User: The target is a DUF7674 domain-containing protein from the Chryseobacterium group.

Target sequence: MQKINQKKTVEYLKAFYPDIKNEITNLSDRNNFAGIMQTTVDHMKDLLEQTKIQSMIRNLKRMDWIYKRGNSYVRYLIENIFIRSFESLKRKTNPQQWRFLFQEIPADFKNIYMEQTRRDHQLINRS

Starting antibody Fv: VH: QVQLVQSGAEVKKPGASVKVSCKASGYTFTFYEIHWVRQAPGQGLEWMGYIDPDNGETKYNEKFRGKATMTSDTSASTAYMELSSLRSDDTAVYYCAREDLIGDGLSYWGQGTTVTVSS VL: DIVMTQSPSTLSASVGDRVTITCKASQDILEFLAWYQQKPGKAPKLLISDADTLQSGVPSRFSGSGSGTEFTLTISSLQPDDFATYFCQQTFSEKFTFGQGTKLEIK

Predicted complex (target, then binder):
């Protein structure tokens, strides 16, 4: 079973995120895969601002599908850009919205988010 | 505990309109899209579209654009679908439905509303 | 639009039989396919999500498989309660489409 590389990921992201397909294409033409992942983060924030919570959850499920099948570079981008953004999303939600979103976050992503948060606290406490 | 309860059967004449209601309970109404699905007698299921009760956004199957109008009343936790300019081939059972986990398919269904259009 | 095509349209079988229903998608939908059972006068019941994931309370004799463009629903040992119409549905797009249905009949 072959892992999904960054170019195949771009094709899936265009299908999953049609509203930003043109921006993904432009960044892909420049081989800017980190920029593409940042664009998906920006789109999630736009969906939240529009109160399109169901669309956010669908996009989380689709990103998890890629993550489970991605090579190490694809997983690195998702972990360090997409999942890293969850704290910013949390700050933009009210407690009821966050409780609903967090319930629907895929288990893999929850674990990574919590480990990132734990490590951040350890760095602060080390000083 | 999630329930979708639809309005009762309707008999209409060609050219009339009908508005079917779908009252939701057991969950936060604004968090989930309400989908509408049609089934003509002896036929398969046709997806008609959805409404997002949080922002009023709709998406329609192109076959039903201009025929169906989907709305919601968040204070009543109720979704509506109105069919205009009814014809005999609009005779069908109309379901409202919701996903349990978003992306998994339609887990919760109303009991269906039979609309009969006869001259 | 993503067209879903089921085969056969009608399937006659006996209690205890193994039956297979096929669903084809007009494009690659990965694993994003659901299966439903519907009995006369009732709303559809979701059986399977994501091609192969059984919903809670669904008997283990039901199974799903496939990816990409071709999917199957299998009932390993048919029971009287299983005579119904079965539908596939792609969940790849937020714009849902159903297959035309397969009616499973006695004999």
């Amino acid at each position: 079973m072959q892992k999904i590389n960054q170019k195949k990921t771009v094709e899936y992201l265009k299908a999953f995120y049609p509203d930003i397909k043109n921006e993904i294409t432009n960044l892909s033409d420049r081989n800017n895969f980190a920029g593409i992942m940042q664009t998906t983060v920006d789109h999630m924030k736009d969906l939240l601002e529009q109160t399109k919570i169901q669309s956010m959850i669908r996009n989380l499920k689709r990103m998890d599908w890629i993550y489970k099948r991605g090579n190490s570079y694809v997983r690195y981008l998702i972990e360090n850009i997409f999942i890293r953004s969850f704290e910013s999303l949390k700050r933009k939600t009210n407690p009821q919205q966050w409780r609903f979103l967090f319930q629907e976050i895929p288990a893999d992503f929850k674990n990574i988010y919590m480990e990132q948060t734990r490590r951040d606290h350890q760095l602060i406490n080390r000083s | 505990q999630v329930q979708l309860v639809q309005s009762g059967a309707e008999v209409k004449k060609p050219g009339a309109s009908v508005k079917v209601s779908c009252k939701a309970s057991g969950y936060t109404f604004t968090f989930y899209e309400i989908h509408w699905v049609r089934q003509a007698p002896g036929q398969g299921l046709e997806w008609m579209g959805y409404i997002d009760p949080d922002n009023g956004e709709t998406k329609y199957n192109e076959k039903f654009r201009g025929k169906a109008t989907m709305t919601s009343d968040t204070s009543a936790s109720t979704a509506y679908m109105e069919l205009s300019s009814l014809r005999s081939d609009d005779t069908a059972v109309y379901y409202c439905a919701r996903e349990d986990l978003i992306g998994d398919g339609l887990s919760y269904w109303g009991q269906g509303t039979t609309v009969t259009v006869s001259s | 639009d993503i067209v879903m095509t089921q085969s056969p349209s009608t399937l006659s079988a006996s209690v205890g039989d193994r039956v297979t229903i096929t669903c084809k998608a007009s494009q690659d939908i990965l694993e994003f396919l659901a299966w439903y059972q519907q009995k006369p006068g009732k709303a559809p019941k979701l059986l399977i999500s994501d091609a192969d994931t059984l919903q809670s309370g669904v008997p283990s004799r039901f199974s799903g498989s496939g990816s990409g463009t071709e999917f199957t629903l299998t009932i390993s040992s048919l029971q009287p309660d299983d005579f119904a119409t079965y539908f596939c549905q792609q969940t790849f797009s937020e714009k849902f489409t159903f297959g035309q249905g397969t009616k499973l009949e006695i004999k």

Advisor: Every structure and every effect on binding described here is computed, not measured.

User: With each chain numbered sequentially, what does VH E57D do?

Advisor: VH Glu57, in CDR-H2, lies against target Lys52 and forms a salt bridge with it. The swap is predicted to be neutral, so the start remains the running best. Aspartate gives up the packing but keeps the bridge, suggesting that a shorter acid is enough here.

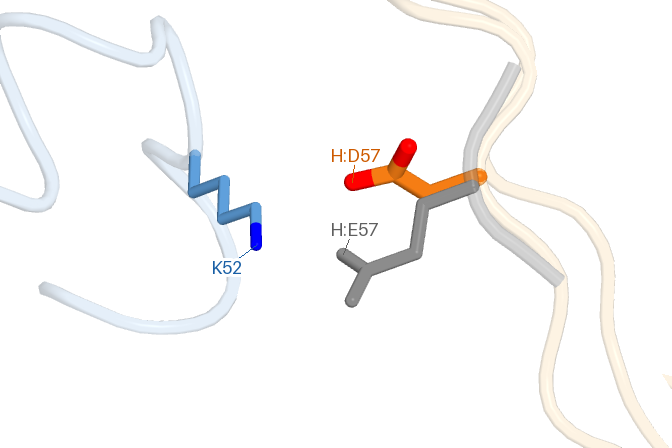
VH E57D beside target Lys52, with the old side chain gray, the new one orange and target residues blue. Here and below, any dashes link polar atoms that lie close in one sampled model; a bond that most other predictions lack is treated as absent in the text.

User: What about VL F32W, in CDR-L1?

Advisor: VL Phe32 nestles against target Phe16, Arg62 and Trp65, all on helices. Tryptophan brings a large predicted loss. The variant has no reliable modelled pose, so crowding by the bigger ring is only a possible explanation.

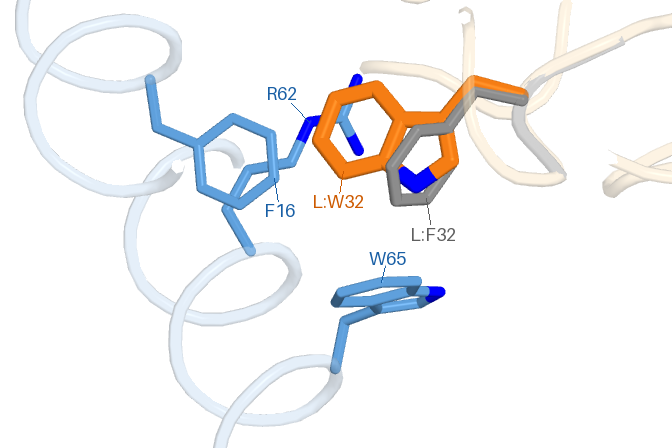
VL F32W, laid onto the earlier design's pose, with target Phe16, Arg62 and Trp65.

User: And VH E99D, in CDR-H3?

Advisor: VH Glu99 forms a salt bridge with target Arg58. Shortening it is computed to be strongly unfavorable. No dependable pose emerges to show why, but since the charge is unchanged, reach or loop shape may matter.

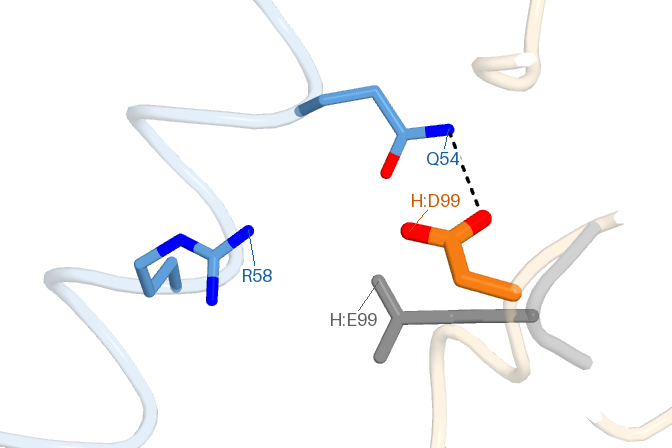
VH E99D with target Gln54 and Arg58.

User: How do VH F31I and VL D50E fare together?

Advisor: VH Phe31, in CDR-H1, rests on target Gln96 and Phe100, and its backbone hydrogen-bonds to target Gln54. VL Asp50, in CDR-L2, pairs with the charge of target Lys61. The result is a large predicted loss. The variant cannot be placed with confidence, and either the missing ring or the longer acid could be responsible.

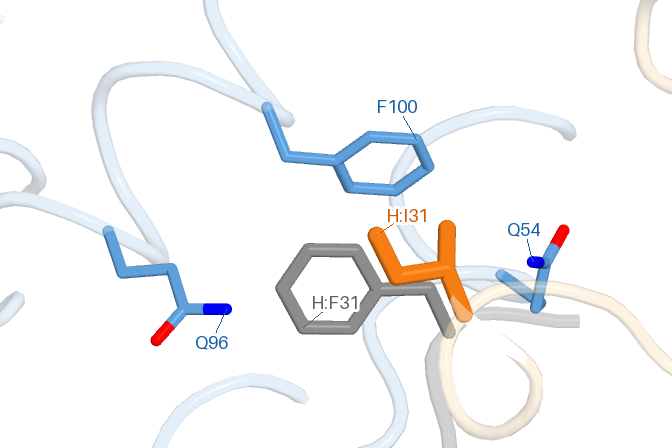
VH F31I with target Gln54, Gln96 and Phe100.

User: What happens with VL F92L?

Advisor: In CDR-L3, VL Phe92 touches target Ala15 and Phe16, while its backbone hydrogen-bonds to target Arg62. Leucine is computed to be highly unfavorable. Its contacts are uncertain, but a smaller, branched side chain may be a poor substitute for a flat ring beside target Phe16.

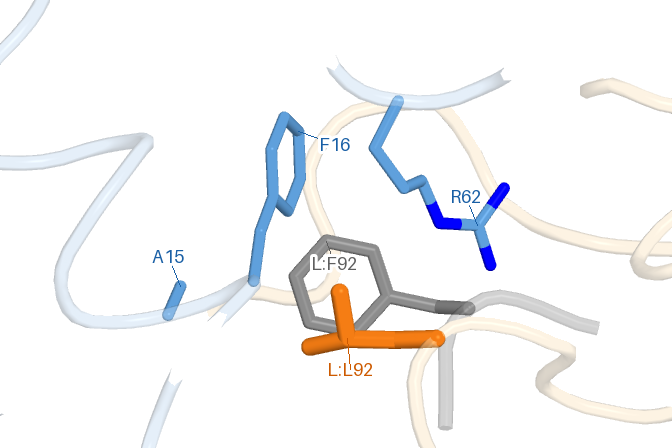
VL F92L with target Ala15, Phe16 and Arg62.

User: What does VH L101S do in CDR-H3?

Advisor: VH Leu101 only grazes target Glu104. Serine gives a large predicted gain, and this variant becomes the running best. The new residue hydrogen-bonds to target Lys61 and Glu104, so a small hydroxyl probably suits this charged spot better than a hydrocarbon does. The gain comes even though VH Glu99 and VL Asp50 lose their salt bridges and VL Phe92 slips off target Ala15.

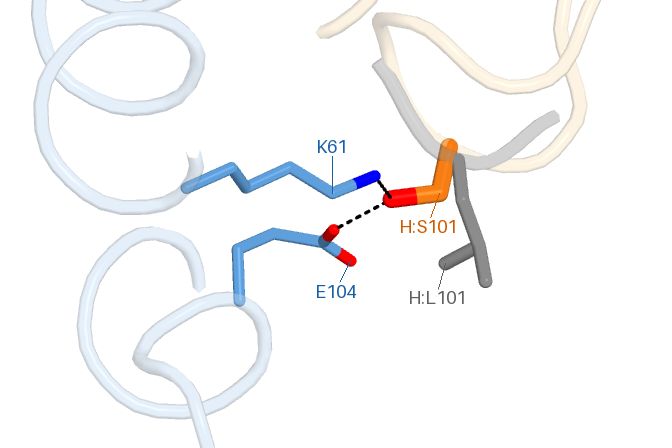
VH L101S with target Lys61 and Glu104.

User: On that background, what about VL F32E?

Advisor: This removes the ring that meets target Phe16, Arg62 and Trp65, and the outcome is a predicted loss. Glutamate makes a salt bridge with target Arg62, but the packing is gone. VL Leu30 also leaves target Tyr12, and VL Thr91 loses its backbone hydrogen bond to target Arg62. Taken with the tryptophan variant, this suggests that the patch prefers a nonpolar group of phenylalanine's size.

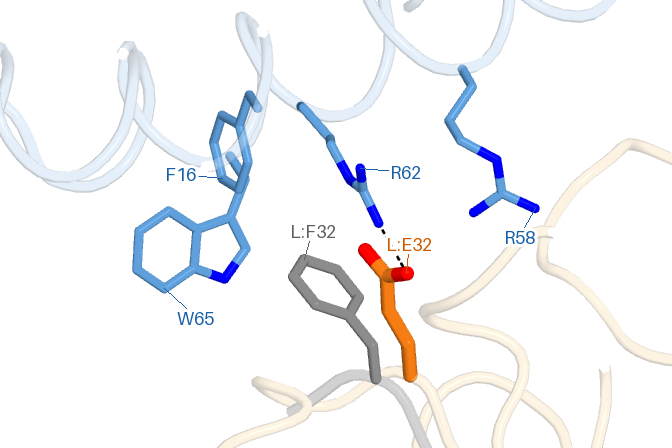
VL F32E with target Phe16, Arg58, Arg62 and Trp65.

User: How does VH D52N compare?

Advisor: VH Asp52, in CDR-H2, has only marginal contact with Thr51 in a target loop. The swap is computed to be favorable and joins VH L101S in the running best. Asparagine hydrogen-bonds to the backbone of target Thr51, plausibly because its amide can donate a hydrogen where a carboxylate cannot. The VH Thr30 backbone gains a bond to target Gln54, and VH Asn55 switches its bond from the backbone of target Thr51 to that of Gln50.

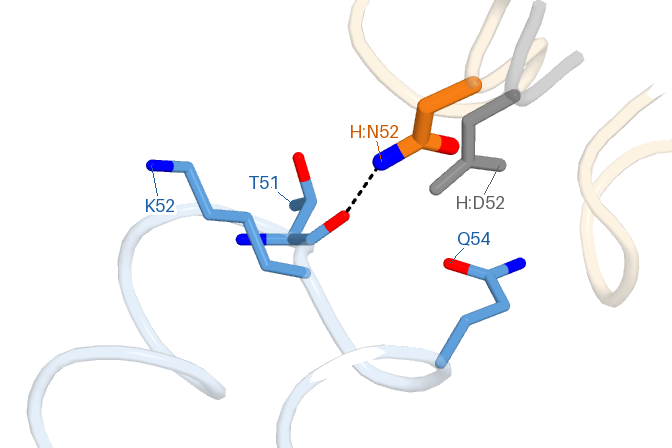
VH D52N with target Thr51, Lys52 and Gln54.

User: What if VH F31Y comes with VH D54S?

Advisor: VH Phe31 still lies on target Gln96 and Phe100 with its backbone bonded to target Gln54, and VH Asp54, in CDR-H2, leans on target Thr51. Together the swaps produce a large predicted loss. Tyrosine keeps the packing but drops the backbone bond, serine bonds to the backbone of target Thr51, and VH Glu57 settles against target Lys52. These modest changes do not explain so large an effect, and neither swap can be singled out.

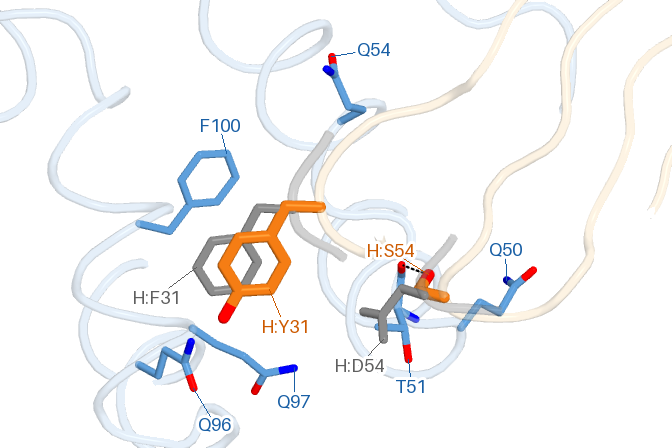
VH F31Y and VH D54S with target Gln50, Thr51, Gln54, Gln96, Gln97 and Phe100.

User: And VH D54S paired with VH E33R?

Advisor: VH Glu33, in CDR-H1, sits against target Gln54, and VH Asp54 against target Thr51. This combination is computed to be unfavorable. Arginine keeps the packing and adds a hydrogen bond to target Ser55, while the serine and VH Glu57 behave as in the previous variant. However, VH Ser101 loses its bond to target Lys61. A positive charge may be unwelcome near target Arg58, though the serine could also contribute.

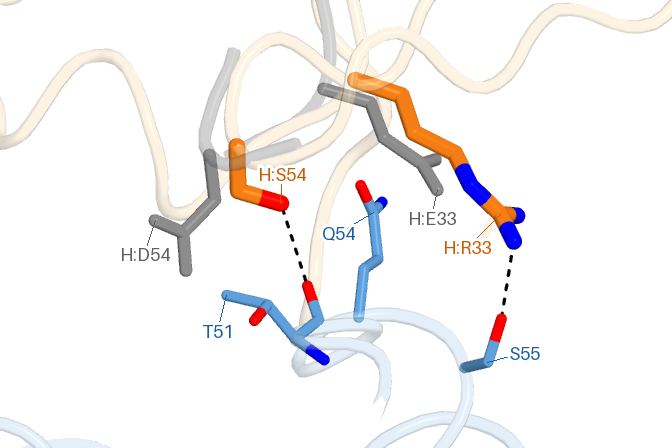
VH E33R and VH D54S with target Thr51, Gln54 and Ser55.

User: What comes of VH Y32L?

Advisor: VH Tyr32, in CDR-H1, rests against target Phe100. Replacing it with leucine leads to a predicted loss. Leucine touches both Phe100 and Gln54 of the target, but the surrounding hydrogen bonds rearrange. VH Thr30 and Phe31 lose theirs to target Gln54 as VH Glu33 and Glu99 gain them, and VH Asp54 replaces VH Asn52 in bonding to target Thr51. The branched side chain may push the loops into a less suitable arrangement.

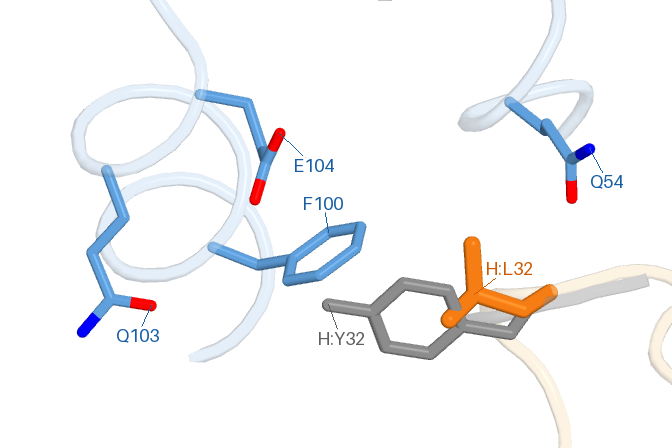
VH Y32L with target Gln54, Phe100, Gln103 and Glu104.

User: What about VH N55D, in CDR-H2?

Advisor: VH Asn55 hydrogen-bonds to the backbone of target Gln50. The swap is computed to be strongly unfavorable. Aspartate merely brushes target Gln50, Thr51 and Lys52, and VH Asp54 comes away from target Thr51. The likely reason mirrors VH position 52: this loop's backbone seems to want a hydrogen-bond donor, which the acid's side chain lacks.

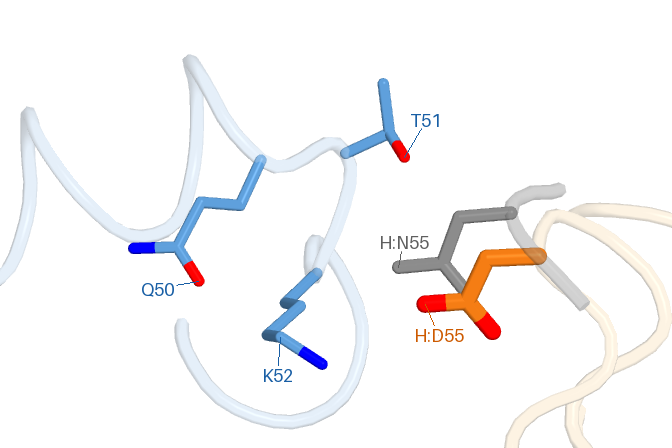
VH N55D with target Gln50, Thr51 and Lys52.

User: How does VH Y32M fare?

Advisor: This again replaces the tyrosine lying on target Phe100. Predicted binding is about unchanged, and the running best keeps tyrosine. Methionine touches target Gln54 and Phe100, as leucine does, but only the VH Thr30 bond to target Gln54 is lost. A ring therefore seems dispensable, perhaps provided that its replacement is flexible enough to spare the neighboring bonds.

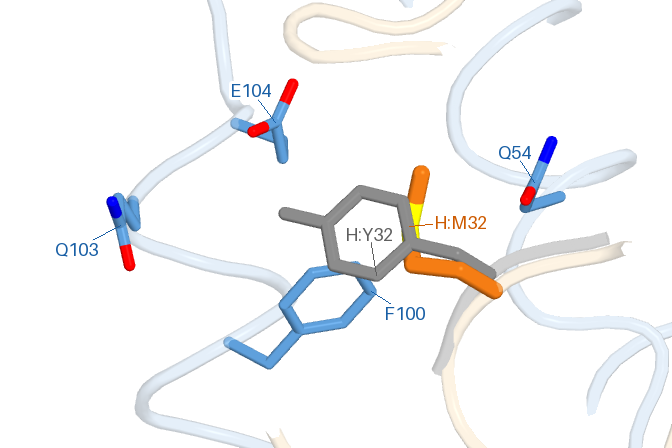
VH Y32M with target Gln54, Phe100, Gln103 and Glu104.

User: What does VL E94S do?

Advisor: VL Glu94, in CDR-L3, hydrogen-bonds to target Ser55 and lies along target Arg58, forming a salt bridge with it. The swap is computed to be neutral and is not kept. Serine hardly reaches target Arg58, while VH Asn52 gains a bond to target Gln54. The glutamate's contacts may be worth little overall, as can happen when a charged group must shed water to make them.

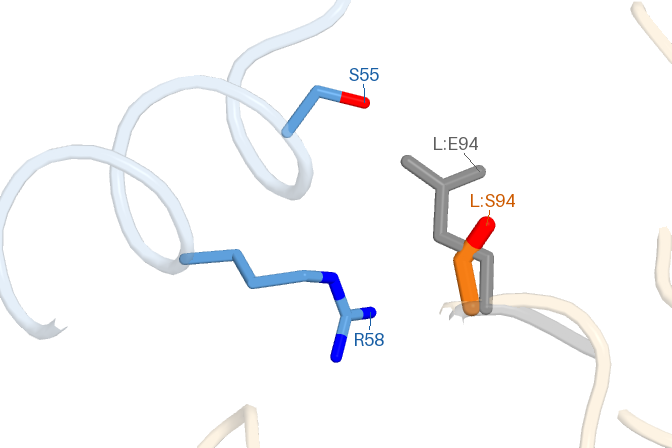
VL E94S with target Ser55 and Arg58.

User: And VH D54A?

Advisor: VH Asp54 leans on target Thr51. Alanine makes no appreciable predicted difference, so aspartate stays. The methyl group preserves that contact, although VH Thr30 loses its bond to target Gln54. The negative charge appears unnecessary here, but that does not settle what serine does in the earlier pairs.

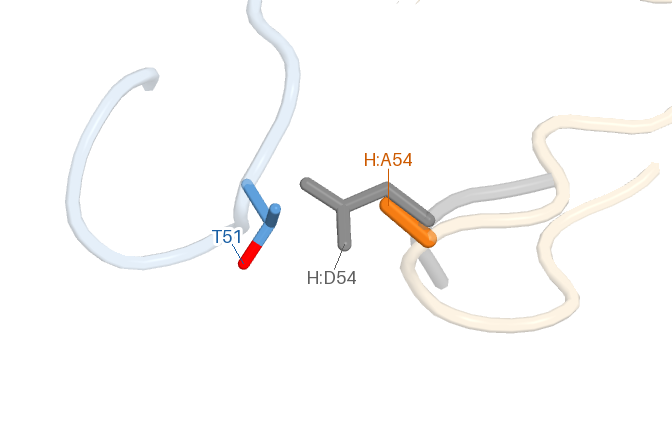
VH D54A with target Thr51.

User: What about VH S107G together with VL E94Q?

Advisor: VH Ser107, in CDR-H3, has no lasting contact with the target, whereas VL Glu94 engages target Ser55 and Arg58. The pair yields a predicted gain, and both swaps enter the running best. Glutamine keeps only the packing against target Arg58, and glycine makes no steady contact either. Elsewhere, VH Asn52 bonds to target Gln54, VH Asn55 bonds to the backbone of target Thr51, and VH Ile102 reaches target Phe100, while VH Phe31 loses its backbone bond to target Gln54. The loops may settle more snugly, but the credit cannot be assigned to either swap.

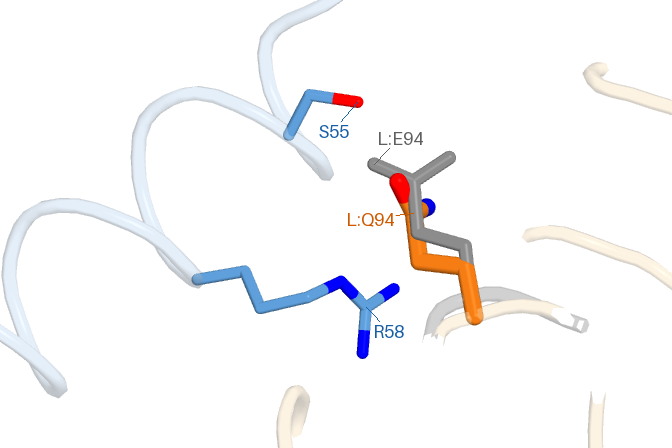
VL E94Q with target Ser55 and Arg58.

User: What happens with VL L30K?

Advisor: VL Leu30, in CDR-L1, is tucked against target Tyr12, Phe16 and Trp65. Lysine causes a large predicted loss. It retains only the contact with target Tyr12, probably because its charged tip is hard to bury among these aromatic rings.

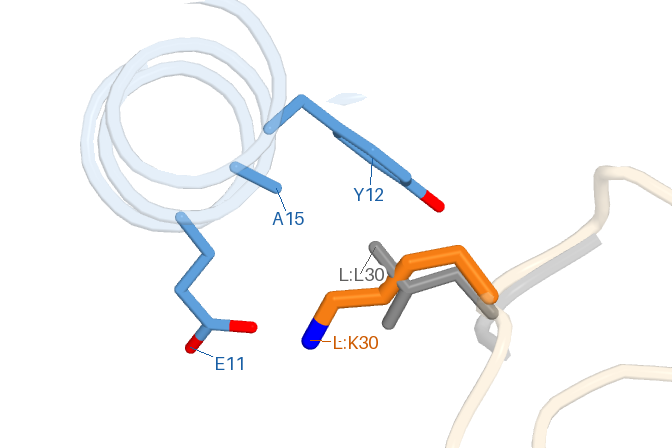
VL L30K, with the old binder laid onto the new pose, beside target Glu11, Tyr12 and Ala15.

User: Which design ranks highest overall?

Advisor: It is the variant carrying VH D52N, L101S and S107G with VL E94Q. It shows a large predicted gain over the start, and its interface is modelled with confidence.

Its sequence: VH: QVQLVQSGAEVKKPGASVKVSCKASGYTFTFYEIHWVRQAPGQGLEWMGYINPDNGETKYNEKFRGKATMTSDTSASTAYMELSSLRSDDTAVYYCAREDSIGDGLGYWGQGTTVTVSS VL: DIVMTQSPSTLSASVGDRVTITCKASQDILEFLAWYQQKPGKAPKLLISDADTLQSGVPSRFSGSGSGTEFTLTISSLQPDDFATYFCQQTFSQKFTFGQGTKLEIK

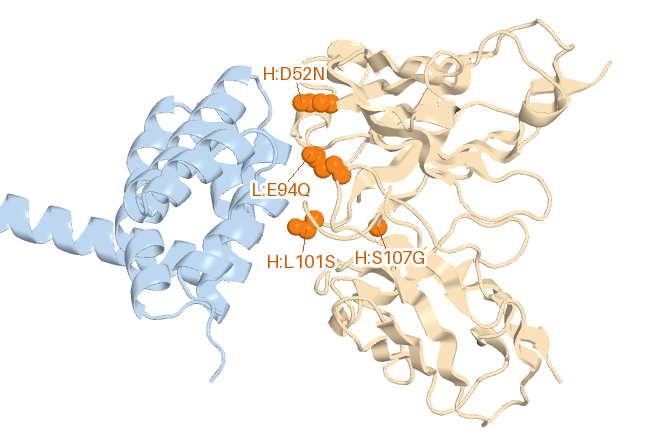
The whole final complex, with the target pale blue, the binder pale orange and the side chains that differ from the start as orange spheres.

User: What does this target want from a binder?

Advisor: The predictions favor nonpolar side chains over the aromatic patch around target Phe16, namely leucine at VL 30 and phenylalanine at VL 32 and 92. Target Phe100 is covered by VH Phe31, Tyr32 and Ile102, with methionine tolerated at VH 32.

At the polar sites they favor neutral hydrogen-bonding groups: serine at VH 101 for target Lys61 and Glu104, and asparagine at VH 52 and 55 for the backbone of target Gln50 and Thr51. Acids meet the target's basic residues, with VH Glu33 and Glu99 at Arg58, VL Glu31 at Arg69, and either acid at VH 57 for Lys52. VH 54 and VL 94 appear to need no charge, and glycine at VH 107 with glutamine at VL 94 is supported only as a pair.

The predictions argue against lysine at VL 30, glutamate or tryptophan at VL 32, leucine at VL 92 or VH 32, and aspartate at VH 55 or 99. They also disfavor trading aromatic packing for a salt bridge at target Arg62.